Substitutions in an antibody Fv against Escherichia coli NudC

Target, the Nudix hydrolase domain of the NAD-capped RNA hydrolase NudC: PQIAPCIIVAIRRDDSILLAQHTRHRNGVHTVLAGFVEVGETLEQAVAREVMEESGIKVKNLRYVTSQPWPFPQSLMTAFMAEYDSGDIVIDPKELLEANWYRYDDLPLLPPPGTVARRLIEDT

Starting Fv: VH: EVQLVQSGAEVKKPGESLKISCKGSGYTSTRLLIGWVRQMPGKGLEWMGIIDLGDSLTRYSPSFQGQVTISADKSITTAYLQWSSLKASDTAMYYCARMAPPPSNGELDLWGQGTLVTVSS VL: DIVMTQTPLSSPVTLGQPASISCRSSQSLEPQFFATALSWLQQRPGQPPRLLIYEVSNRASGVPDRFSGSGAGTDFTLKISRVEAEDVGVYYCMQSQQAPITFGGGTKVEIK

Computed backbone of the complex, before any changes:
Amino acid sequence: PQIAPCIIVAIRRDDSILLAQHTRHRNGVHTVLAGFVEVGETLEQAVAREVMEESGIKVKNLRYVTSQPWPFPQSLMTAFMAEYDSGDIVIDPKELLEANWYRYDDLPLLPPPGTVARRLIEDT
Amino acid sequence: EVQLVQSGAEVKKPGESLKISCKGSGYTSTRLLIGWVRQMPGKGLEWMGIIDLGDSLTRYSPSFQGQVTISADKSITTAYLQWSSLKASDTAMYYCARMAPPPSNGELDLWGQGTLVTVSS
Amino acid sequence: DIVMTQTPLSSPVTLGQPASISCRSSQSLEPQFFATALSWLQQRPGQPPRLLIYEVSNRASGVPDRFSGSGAGTDFTLKISRVEAEDVGVYYCMQSQQAPITFGGGTKVEIK
Repeated sequence: PQIAPCIIVAIRRDDSILLAQHTRHRNGVHTVLAGFVEVGETLEQAVAREVMEESGIKVKNLRYVTSQPWPFPQSLMTAFMAEYDSGDIVIDPKELLEANWYRYDDLPLLPPPGTVARRLIEDT
Repeated sequence: EVQLVQSGAEVKKPGESLKISCKGSGYTSTRLLIGWVRQMPGKGLEWMGIIDLGDSLTRYSPSFQGQVTISADKSITTAYLQWSSLKASDTAMYYCARMAPPPSNGELDLWGQGTLVTVSS
Repeated sequence: DIVMTQTPLSSPVTLGQPASISCRSSQSLEPQFFATALSWLQQRPGQPPRLLIYEVSNRASGVPDRFSGSGAGTDFTLKISRVEAEDVGVYYCMQSQQAPITFGGGTKVEIK
């Protein structure tokens, strides 16, 4: 069987995490970044590309955390933590309504407990 | 503006072949997930399957495996639903719908206008 | 396959009064990547379905705040706080936790 990879990544900077409100999340939920892996990329390259395209940020020190199946049609979501390297946030307005560095003691509305996204946000 | 535009209504006889289409417009993404949903007259919704236009990977509902073919032409951002031999019981409205890309949980957030297929002798 | 059971099948409502639609899944729907994969669709007469609520409680773009969703596990509810004439149609719950995607049987909302 063929399995198509995708990535989900949380980006830390000091006491803060990069969280974004996707255009589909009108209720104000903020989450981590995600995207598909393109032909010819490693997972690490896909993380770097998606983060740059969506947020304008460069990252370093990627660490694999976990993976989870996505059965539509037959994908594998791979989850990473990354550290901020450089750049100012410049969002892609086709993807995001807002993105910012949020302090861990002042987080916005998050995905529910038990989700991969929530696990990444809580995995310090 | 992002839209899914389906091909027009079809009137067919049993045993004939048919290929209907669903074209995405306004997309800049390299990856579009298109599902097909059947609605028989006066009935509810049935998921038939899904295709990733980026790599042509498909997954069929077990109820439709072997009954239809789902395919795509990435160069024109179009998905297809195809029968080799129509039956009267294939009479239905057929919708295409986009599955929201990550970050999402598989909701069908954009729907085509539907293609009515009538199969009668 | 996860079976989605909706009640009631028909919900005639006086204009301005609330409506409540129940959806029960045959298996618990658990938080997935970003949320629990339970959606509500609205199909107005003669129109294609449209996404109304996703991730249990999130309103899709353009959906008025009189629509709300709630629930967890196997029990989910769609509420319309004050039904308007434009709300006439059939409402479907949908799970996308696992393939195949499955829908509830539908609830027809109509003005009495």

Binder residues are marked HC (heavy chain) or LC (light chain), unmarked residues are the target's, and numbering is sequential along each chain. Every structure and binding outcome here was computed, with nothing measured experimentally.

The site combined strand residues, including Ile8, Phe36, Trp70 and Met77, with surrounding loops. In the starting model, CDR-H3 lay against Phe36 and Trp70 and reached Arg24, while both chains gathered around the Pro71–Phe72–Pro73 loop. CDR-L1 met Ile8 and Met77 and hydrogen-bonded to the helical backbone at Val116 and Ala117. Each variant was built on, and compared with, the best design so far, called the incumbent.

1. The predicted binding change for HC p.Arg31Trp was a slight decrease. The CDR-H1 arginine had rested on Phe36; tryptophan kept that contact and added Ala4, Cys6 and Ser75. However, HC Pro101 lost Phe36 and HC Pro102 lost Trp70 and Met77, suggesting that the large ring was accommodated at CDR-H3's expense. The starting design stayed.

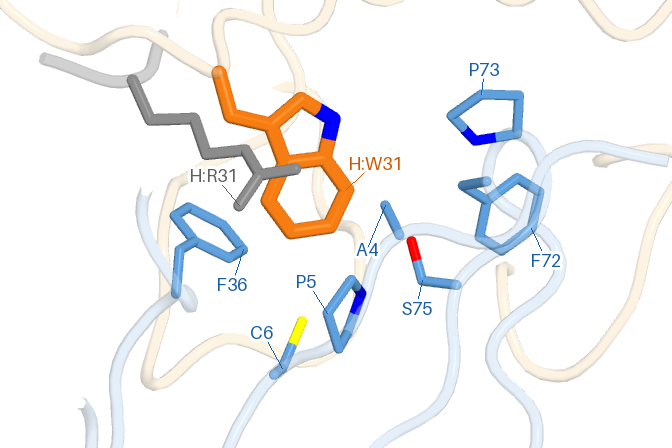
HC p.Arg31Trp near Ala4, Cys6, Phe36 and Ser75, with the old side chain gray, the new one orange and target residues blue. Dashes in these pictures mark polar contacts in a single prediction; the description keeps to bonds found in a majority of the models.

2. Incorporating HC p.Leu57Glu/LC p.Gln32Leu was predicted to leave affinity about the same. In CDR-H2, leucine had lain against Gln2, whereas glutamate also reached Pro1 and hydrogen-bonded to the Gln2 side chain and backbone. LC position 32, in CDR-L1, only grazed the target with either residue. The new bonds brought no net benefit in this pairing, and neither substitution was kept.

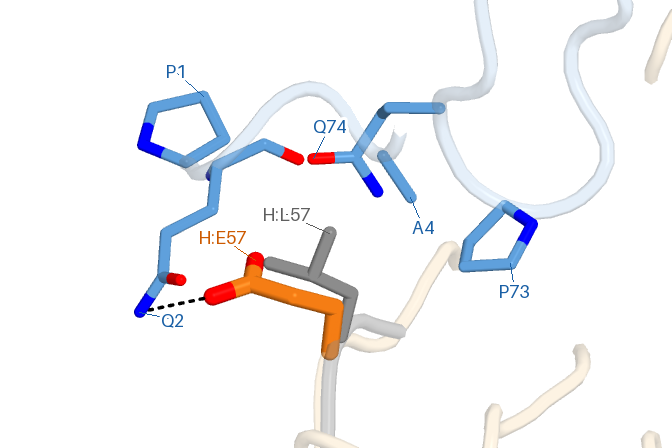
HC p.Leu57Glu with Pro1, Gln2 and Gln74.

3. The binder carrying LC p.Ala35Ser outperformed the incumbent in predicted binding. The CDR-L1 alanine had only brushed Pro112 and Thr115, while serine settled against Pro112; elsewhere, HC Ile50 lost Phe72. Serine adds a hydroxyl with little bulk, but this small contact change did not establish why the variant gained. It became the incumbent.

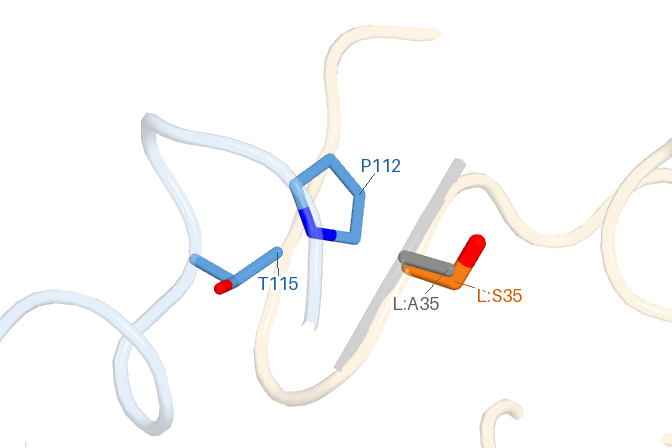
LC p.Ala35Ser with Pro112 and Thr115.

4. The thing to know about HC p.Pro101Thr/p.Glu107Asp was that it strengthened the modelled interaction. In CDR-H3, threonine lay against Phe36, which proline had only skimmed in the incumbent, and the shorter aspartate preserved glutamate's salt bridge to Arg24. HC Pro102 gained Cys6 and LC Phe33 gained Ile8, although HC Pro103 lost its backbone hydrogen bond to Arg24. This variant alone could not apportion the credit. Both substitutions were carried forward.

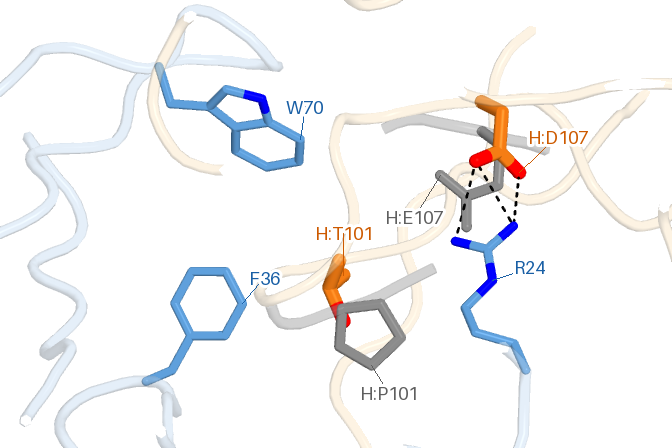
HC p.Pro101Thr/p.Glu107Asp with Arg24, Phe36 and Trp70.

5. The binder was altered by LC p.Gln32Leu alone. Its predicted grip on the target loosened. Leucine retained glutamine's backbone hydrogen bond with Val116 and added packing against Gln68, so the contacts did not explain the decline. Glutamine stayed.

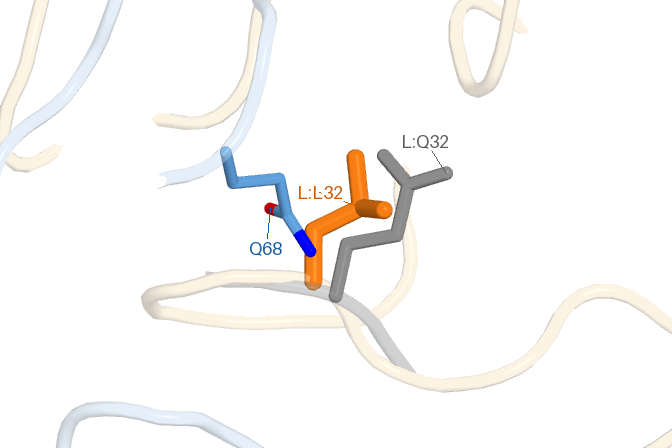
LC p.Gln32Leu beside Gln68.

6. For HC p.Leu33Phe/p.Met99Gly, the computed binding change was probably a decrease. The CDR-H1 leucine had touched Trp70, whereas phenylalanine met Phe36, Phe72 and Pro73. Glycine in CDR-H3 gave up methionine's contacts with Trp70 and Phe72 and made a backbone hydrogen bond to Arg24. The Fv shifted on the target, separating HC Thr101 from Phe36 and breaking the HC Asp107 salt bridge. Either substitution could have driven the movement, and neither was kept.

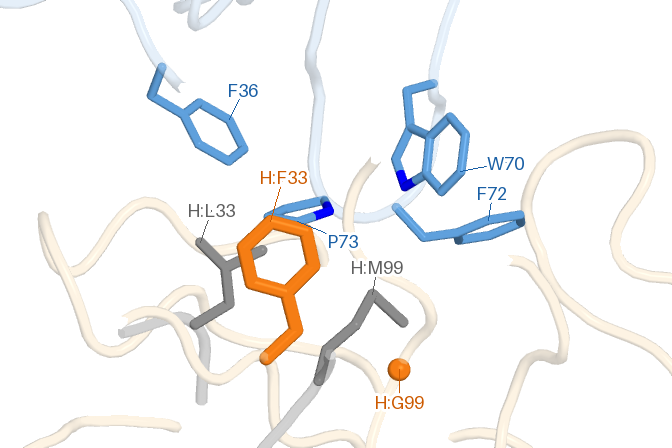
HC p.Leu33Phe/p.Met99Gly with Phe36, Trp70, Phe72 and Pro73.

7. Incorporating the reversion HC p.Thr101Pro reduced predicted affinity. Threonine's packing against Phe36 dwindled to a marginal touch, and HC Pro102 lost Cys6. This isolated a contribution from threonine, perhaps because a backbone free of proline's ring seated CDR-H3 better. HC Thr101 was retained.

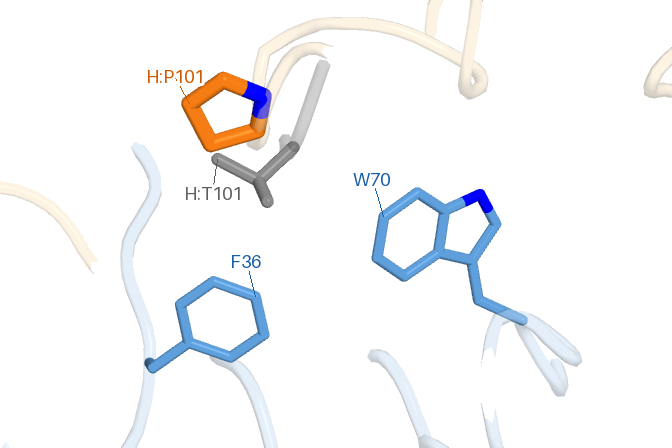
HC p.Thr101Pro with Phe36 and Trp70.

8. The binder carrying the reversion LC p.Ser35Ala roughly matched the incumbent in predicted binding. Serine's contact with Pro112 gave way to glancing contacts with Pro112 and Thr115. Its earlier advantage therefore seemed to depend on the rest of the design, which now had a different CDR-H3. The incumbent kept serine.

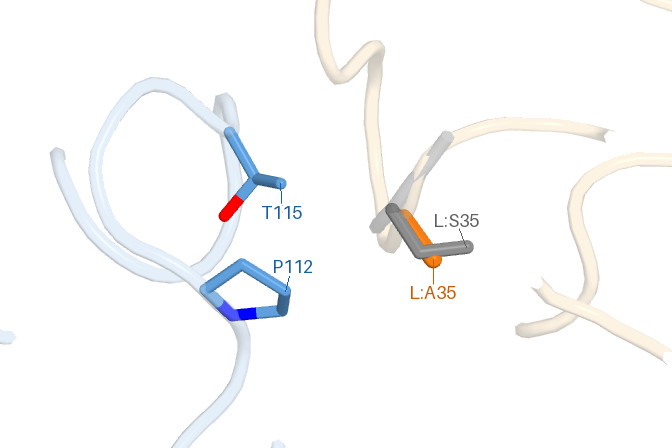
LC p.Ser35Ala with Pro112 and Thr115.

9. The main finding for HC p.Ser104Gly/LC p.Gln32Leu was a weaker modelled interaction. The CDR-H3 serine had lain against Arg24 and hydrogen-bonded to it, while glycine scarcely reached it. LC Leu32 preserved the backbone bond with Val116. Because that leucine had already been unfavorable alone, the decline could not be assigned to the missing hydroxyl. Both substitutions were dropped.

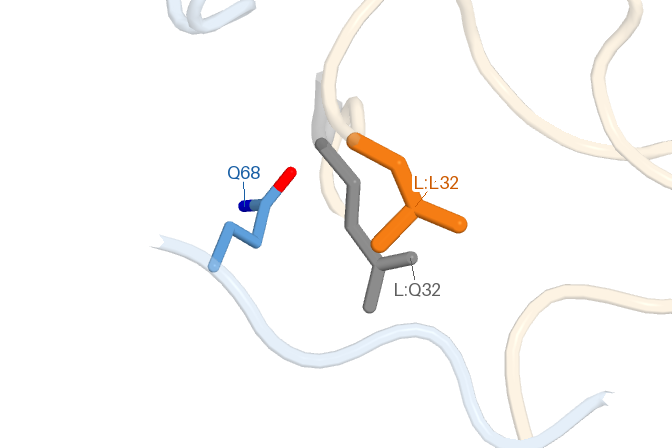
LC p.Gln32Leu with Gln68.

10. The binder was altered by the reversion HC p.Asp107Glu, and its computed grip loosened. Glutamate still formed the Arg24 salt bridge and also packed against that residue. However, HC Arg98 now lay near the like-charged Arg24, LC Phe33 lost its backbone bond with Val116, and LC Phe34 lost Ala117. The extra methylene apparently maintained the bridge at a cost to the wider fit. Aspartate stayed.

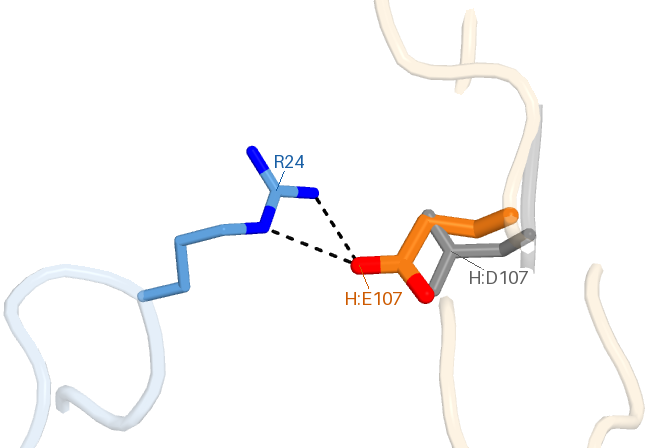
HC p.Asp107Glu beside Arg24.

11. The predicted binding change for HC p.Met99Tyr was a decrease. Methionine had spanned Trp70 and Phe72, but tyrosine held only Phe72. Contacts from HC Pro102 to Cys6 and from LC Phe33 to Ile8 also disappeared. A flexible hydrophobic chain plausibly fitted these aromatic neighbors better than a rigid ring did, and methionine was retained.

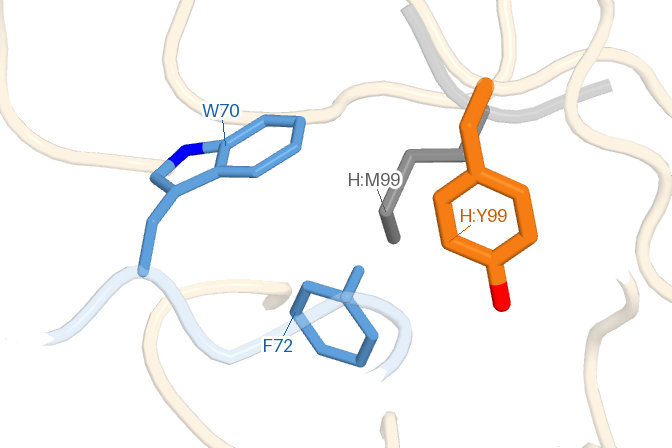
HC p.Met99Tyr with Trp70 and Phe72.

12. Incorporating HC p.Asp55Tyr did not appreciably alter predicted affinity. The CDR-H2 aspartate had hardly reached Ala4; tyrosine lay against Ala4 and Pro5 and hydrogen-bonded to the Val37 backbone. Packing lost elsewhere at Phe72, Pro71 and Ile8 may have offset those additions. The incumbent was unchanged.

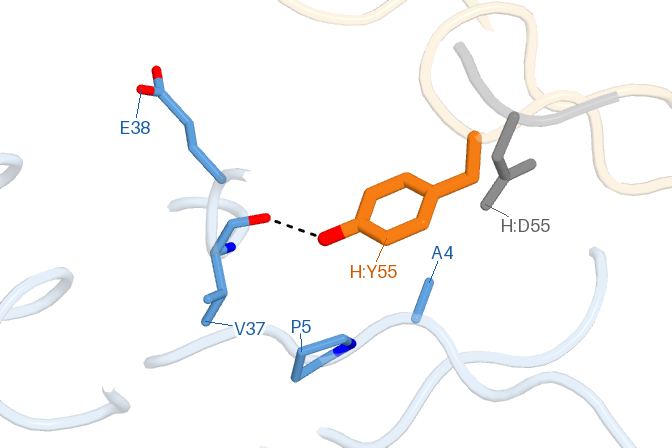
HC p.Asp55Tyr with Ala4, Pro5, Val37 and Glu38.

13. The binder carrying LC p.Ser35Gly slightly outperformed the incumbent in modelled binding. Glycine gave up serine's packing against Pro112 and only skirted that residue and Thr115. Elsewhere, HC Ser29 gained a hydrogen bond to Glu95 and LC Glu55 lost one to His25. The local contacts did not account for the gain, though glycine's backbone freedom may have helped CDR-L1 settle. This variant became the incumbent.

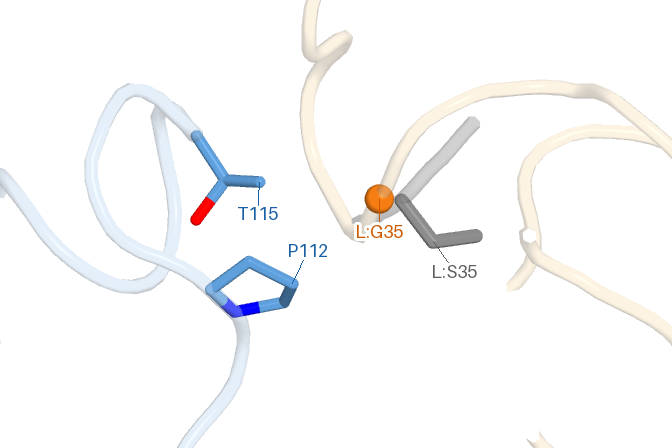
LC p.Ser35Gly with Pro112 and Thr115.

14. The thing to know about LC p.Phe33Arg was that it weakened the predicted interaction. The CDR-L1 phenylalanine had nestled among Ile8, Ser67, Gln68, Met77, Ala79 and Val116. Arginine kept the backbone bonds with Val116 and Ala117 and added one to Gln68, but packed only against Gln68 and Trp70. A charged side chain seemed a poor replacement for the ring in this largely nonpolar pocket. Phenylalanine stayed.

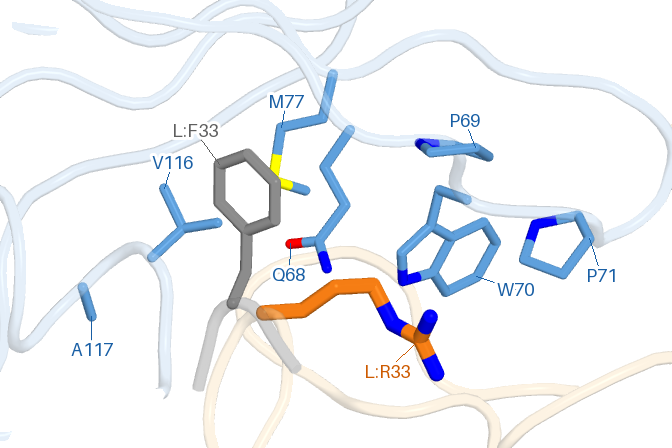
LC p.Phe33Arg with Gln68, Trp70, Met77, Val116 and Ala117.

15. The binder was altered by HC p.Leu57Glu/LC p.Phe33Arg. Its modelled grip was thereby loosened. Glutamate again added Pro1 packing and Gln2 hydrogen bonds to leucine's simple Gln2 contact. Arginine this time reached Met77 and bonded to the Pro69 backbone, yet still lacked phenylalanine's packing with Ile8, Ala79 and Val116. The extra polar contacts apparently could not compensate, and neither substitution was kept.

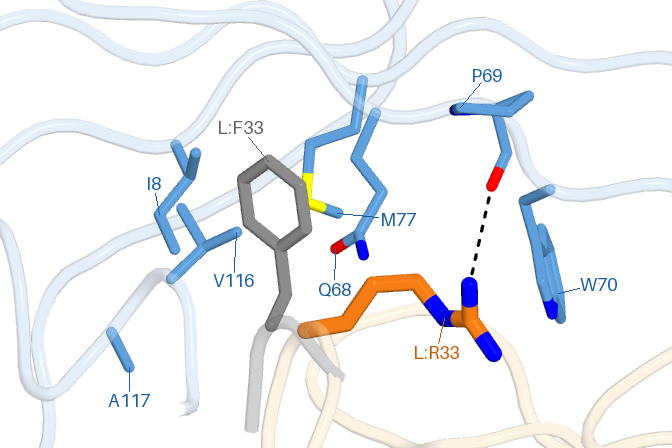
LC p.Phe33Arg with Ile8, Gln68, Pro69, Trp70 and Met77.

16. For LC p.Glu55Val, the computed binding change was a decrease. The CDR-L2 glutamate had been at the fringe of Arg24, whereas valine leaned on Pro112. LC Tyr54 lost its hydrogen bond to the Arg24 backbone, and HC Leu33 lost Trp70. Those losses, or the removal of negative charge near Arg24, may have outweighed the new packing. Glutamate was retained.

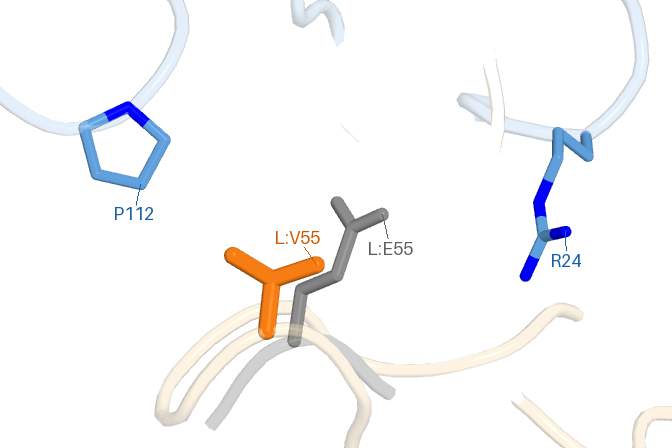
LC p.Glu55Val with Arg24 and Pro112.

17. Incorporating HC p.Ala100Pro left expected affinity about level. The CDR-H3 alanine had lightly touched Arg24 and Trp70, and proline made fuller contact with Arg24. HC Tyr27 gained a hydrogen bond to Lys94, but LC Pro31 came away from Gly114 and Thr115, suggesting an even trade. The substitution was not carried forward.

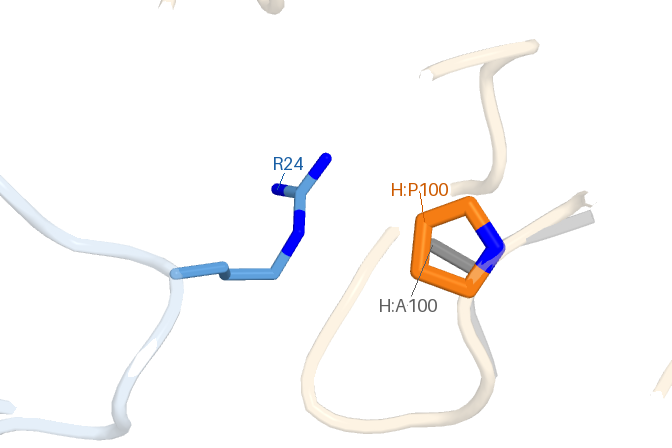
HC p.Ala100Pro beside Arg24.

18. The binder carrying LC p.Ala99Phe was about equal to the incumbent in predicted binding. In CDR-L3, alanine had contacted Pro71, and phenylalanine covered both Pro71 and Phe72. Meanwhile, HC Ile50 lost Phe72 and HC Arg59 lost its packing against Pro71, so the ring may simply have taken over surface already engaged. Alanine stayed.

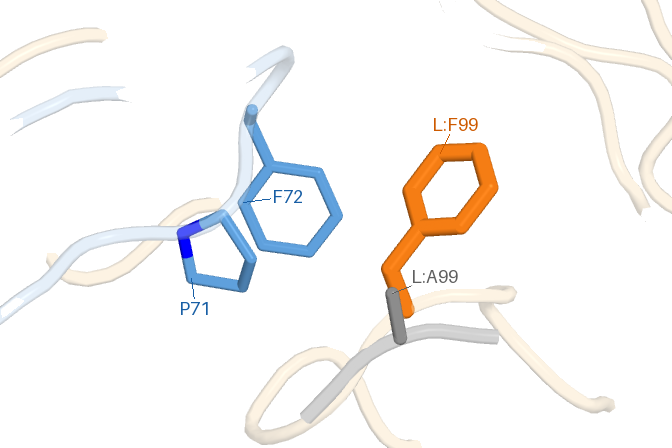
LC p.Ala99Phe with Pro71 and Phe72.

19. The main finding for LC p.Phe34Met was a weaker computed interaction. The CDR-L1 phenylalanine had sat against Ile8, Met77 and Ala117, while methionine turned to Thr31 and Pro111. Elsewhere, HC Arg31 gained a salt bridge with Glu50 but approached the like-charged Arg49. Hydrophobicity alone seemed insufficient to replace the ring's fit, and phenylalanine was retained.

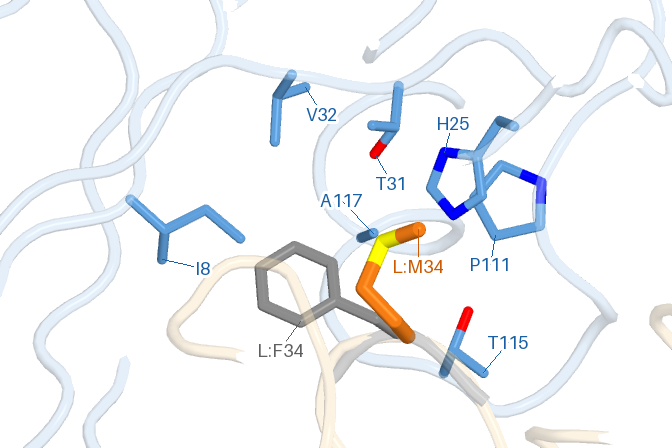
LC p.Phe34Met with Ile8, Thr31, Pro111 and Ala117.

The best design overall was variant 13, carrying HC p.Pro101Thr/HC p.Glu107Asp/LC p.Ala35Gly relative to the start. Its predicted binding was far better than that of the starting Fv, and its interface was modelled with moderate confidence.

Final Fv: VH: EVQLVQSGAEVKKPGESLKISCKGSGYTSTRLLIGWVRQMPGKGLEWMGIIDLGDSLTRYSPSFQGQVTISADKSITTAYLQWSSLKASDTAMYYCARMATPPSNGDLDLWGQGTLVTVSS VL: DIVMTQTPLSSPVTLGQPASISCRSSQSLEPQFFGTALSWLQQRPGQPPRLLIYEVSNRASGVPDRFSGSGAGTDFTLKISRVEAEDVGVYYCMQSQQAPITFGGGTKVEIK

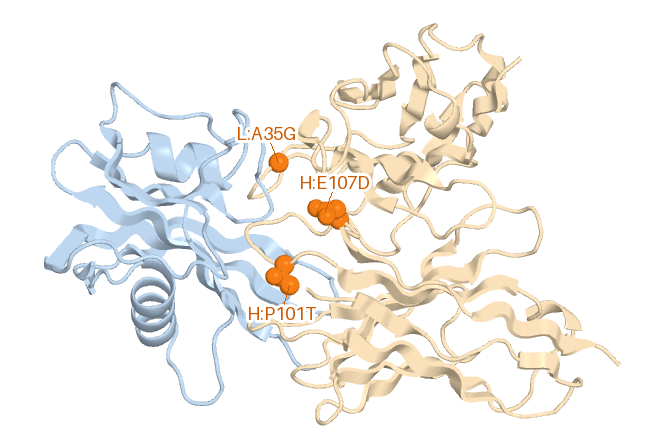
The whole final complex, with the target pale blue, the binder pale orange and side chains that differ from the start as orange spheres.

For this target, the predictions favored close hydrophobic coverage of the strands. LC Phe33 and LC Phe34 supplied aromatic rings around Ile8 and Met77, backed by CDR-L1 backbone bonds to Val116 and Ala117. Nearby, glutamine was preferred to leucine at LC 32, and glycine narrowly to serine at LC 35. In CDR-H3, the favored residues were a flexible methionine at HC 99 across Trp70 and Phe72, threonine at HC 101 against Phe36, and the shorter acid, aspartate, at HC 107 opposite Arg24. HC Pro102 and HC Pro103 added packing, HC Asp109 and LC Tyr54 engaged Arg24, and HC Ile50, HC Arg59 and LC Ile101 held the Pro71–Pro73 loop, although none of these was varied.

The predictions argued against arginine at LC 33, methionine at LC 34, tyrosine at HC 99 and valine in place of the acid at LC 55. Larger aromatic residues at HC 31, HC 55 and LC 99 added local contacts while others were lost, with no predicted gain. Overall, the models favored small adjustments that kept the hydrophobic core and the Arg24 salt bridge engaged together.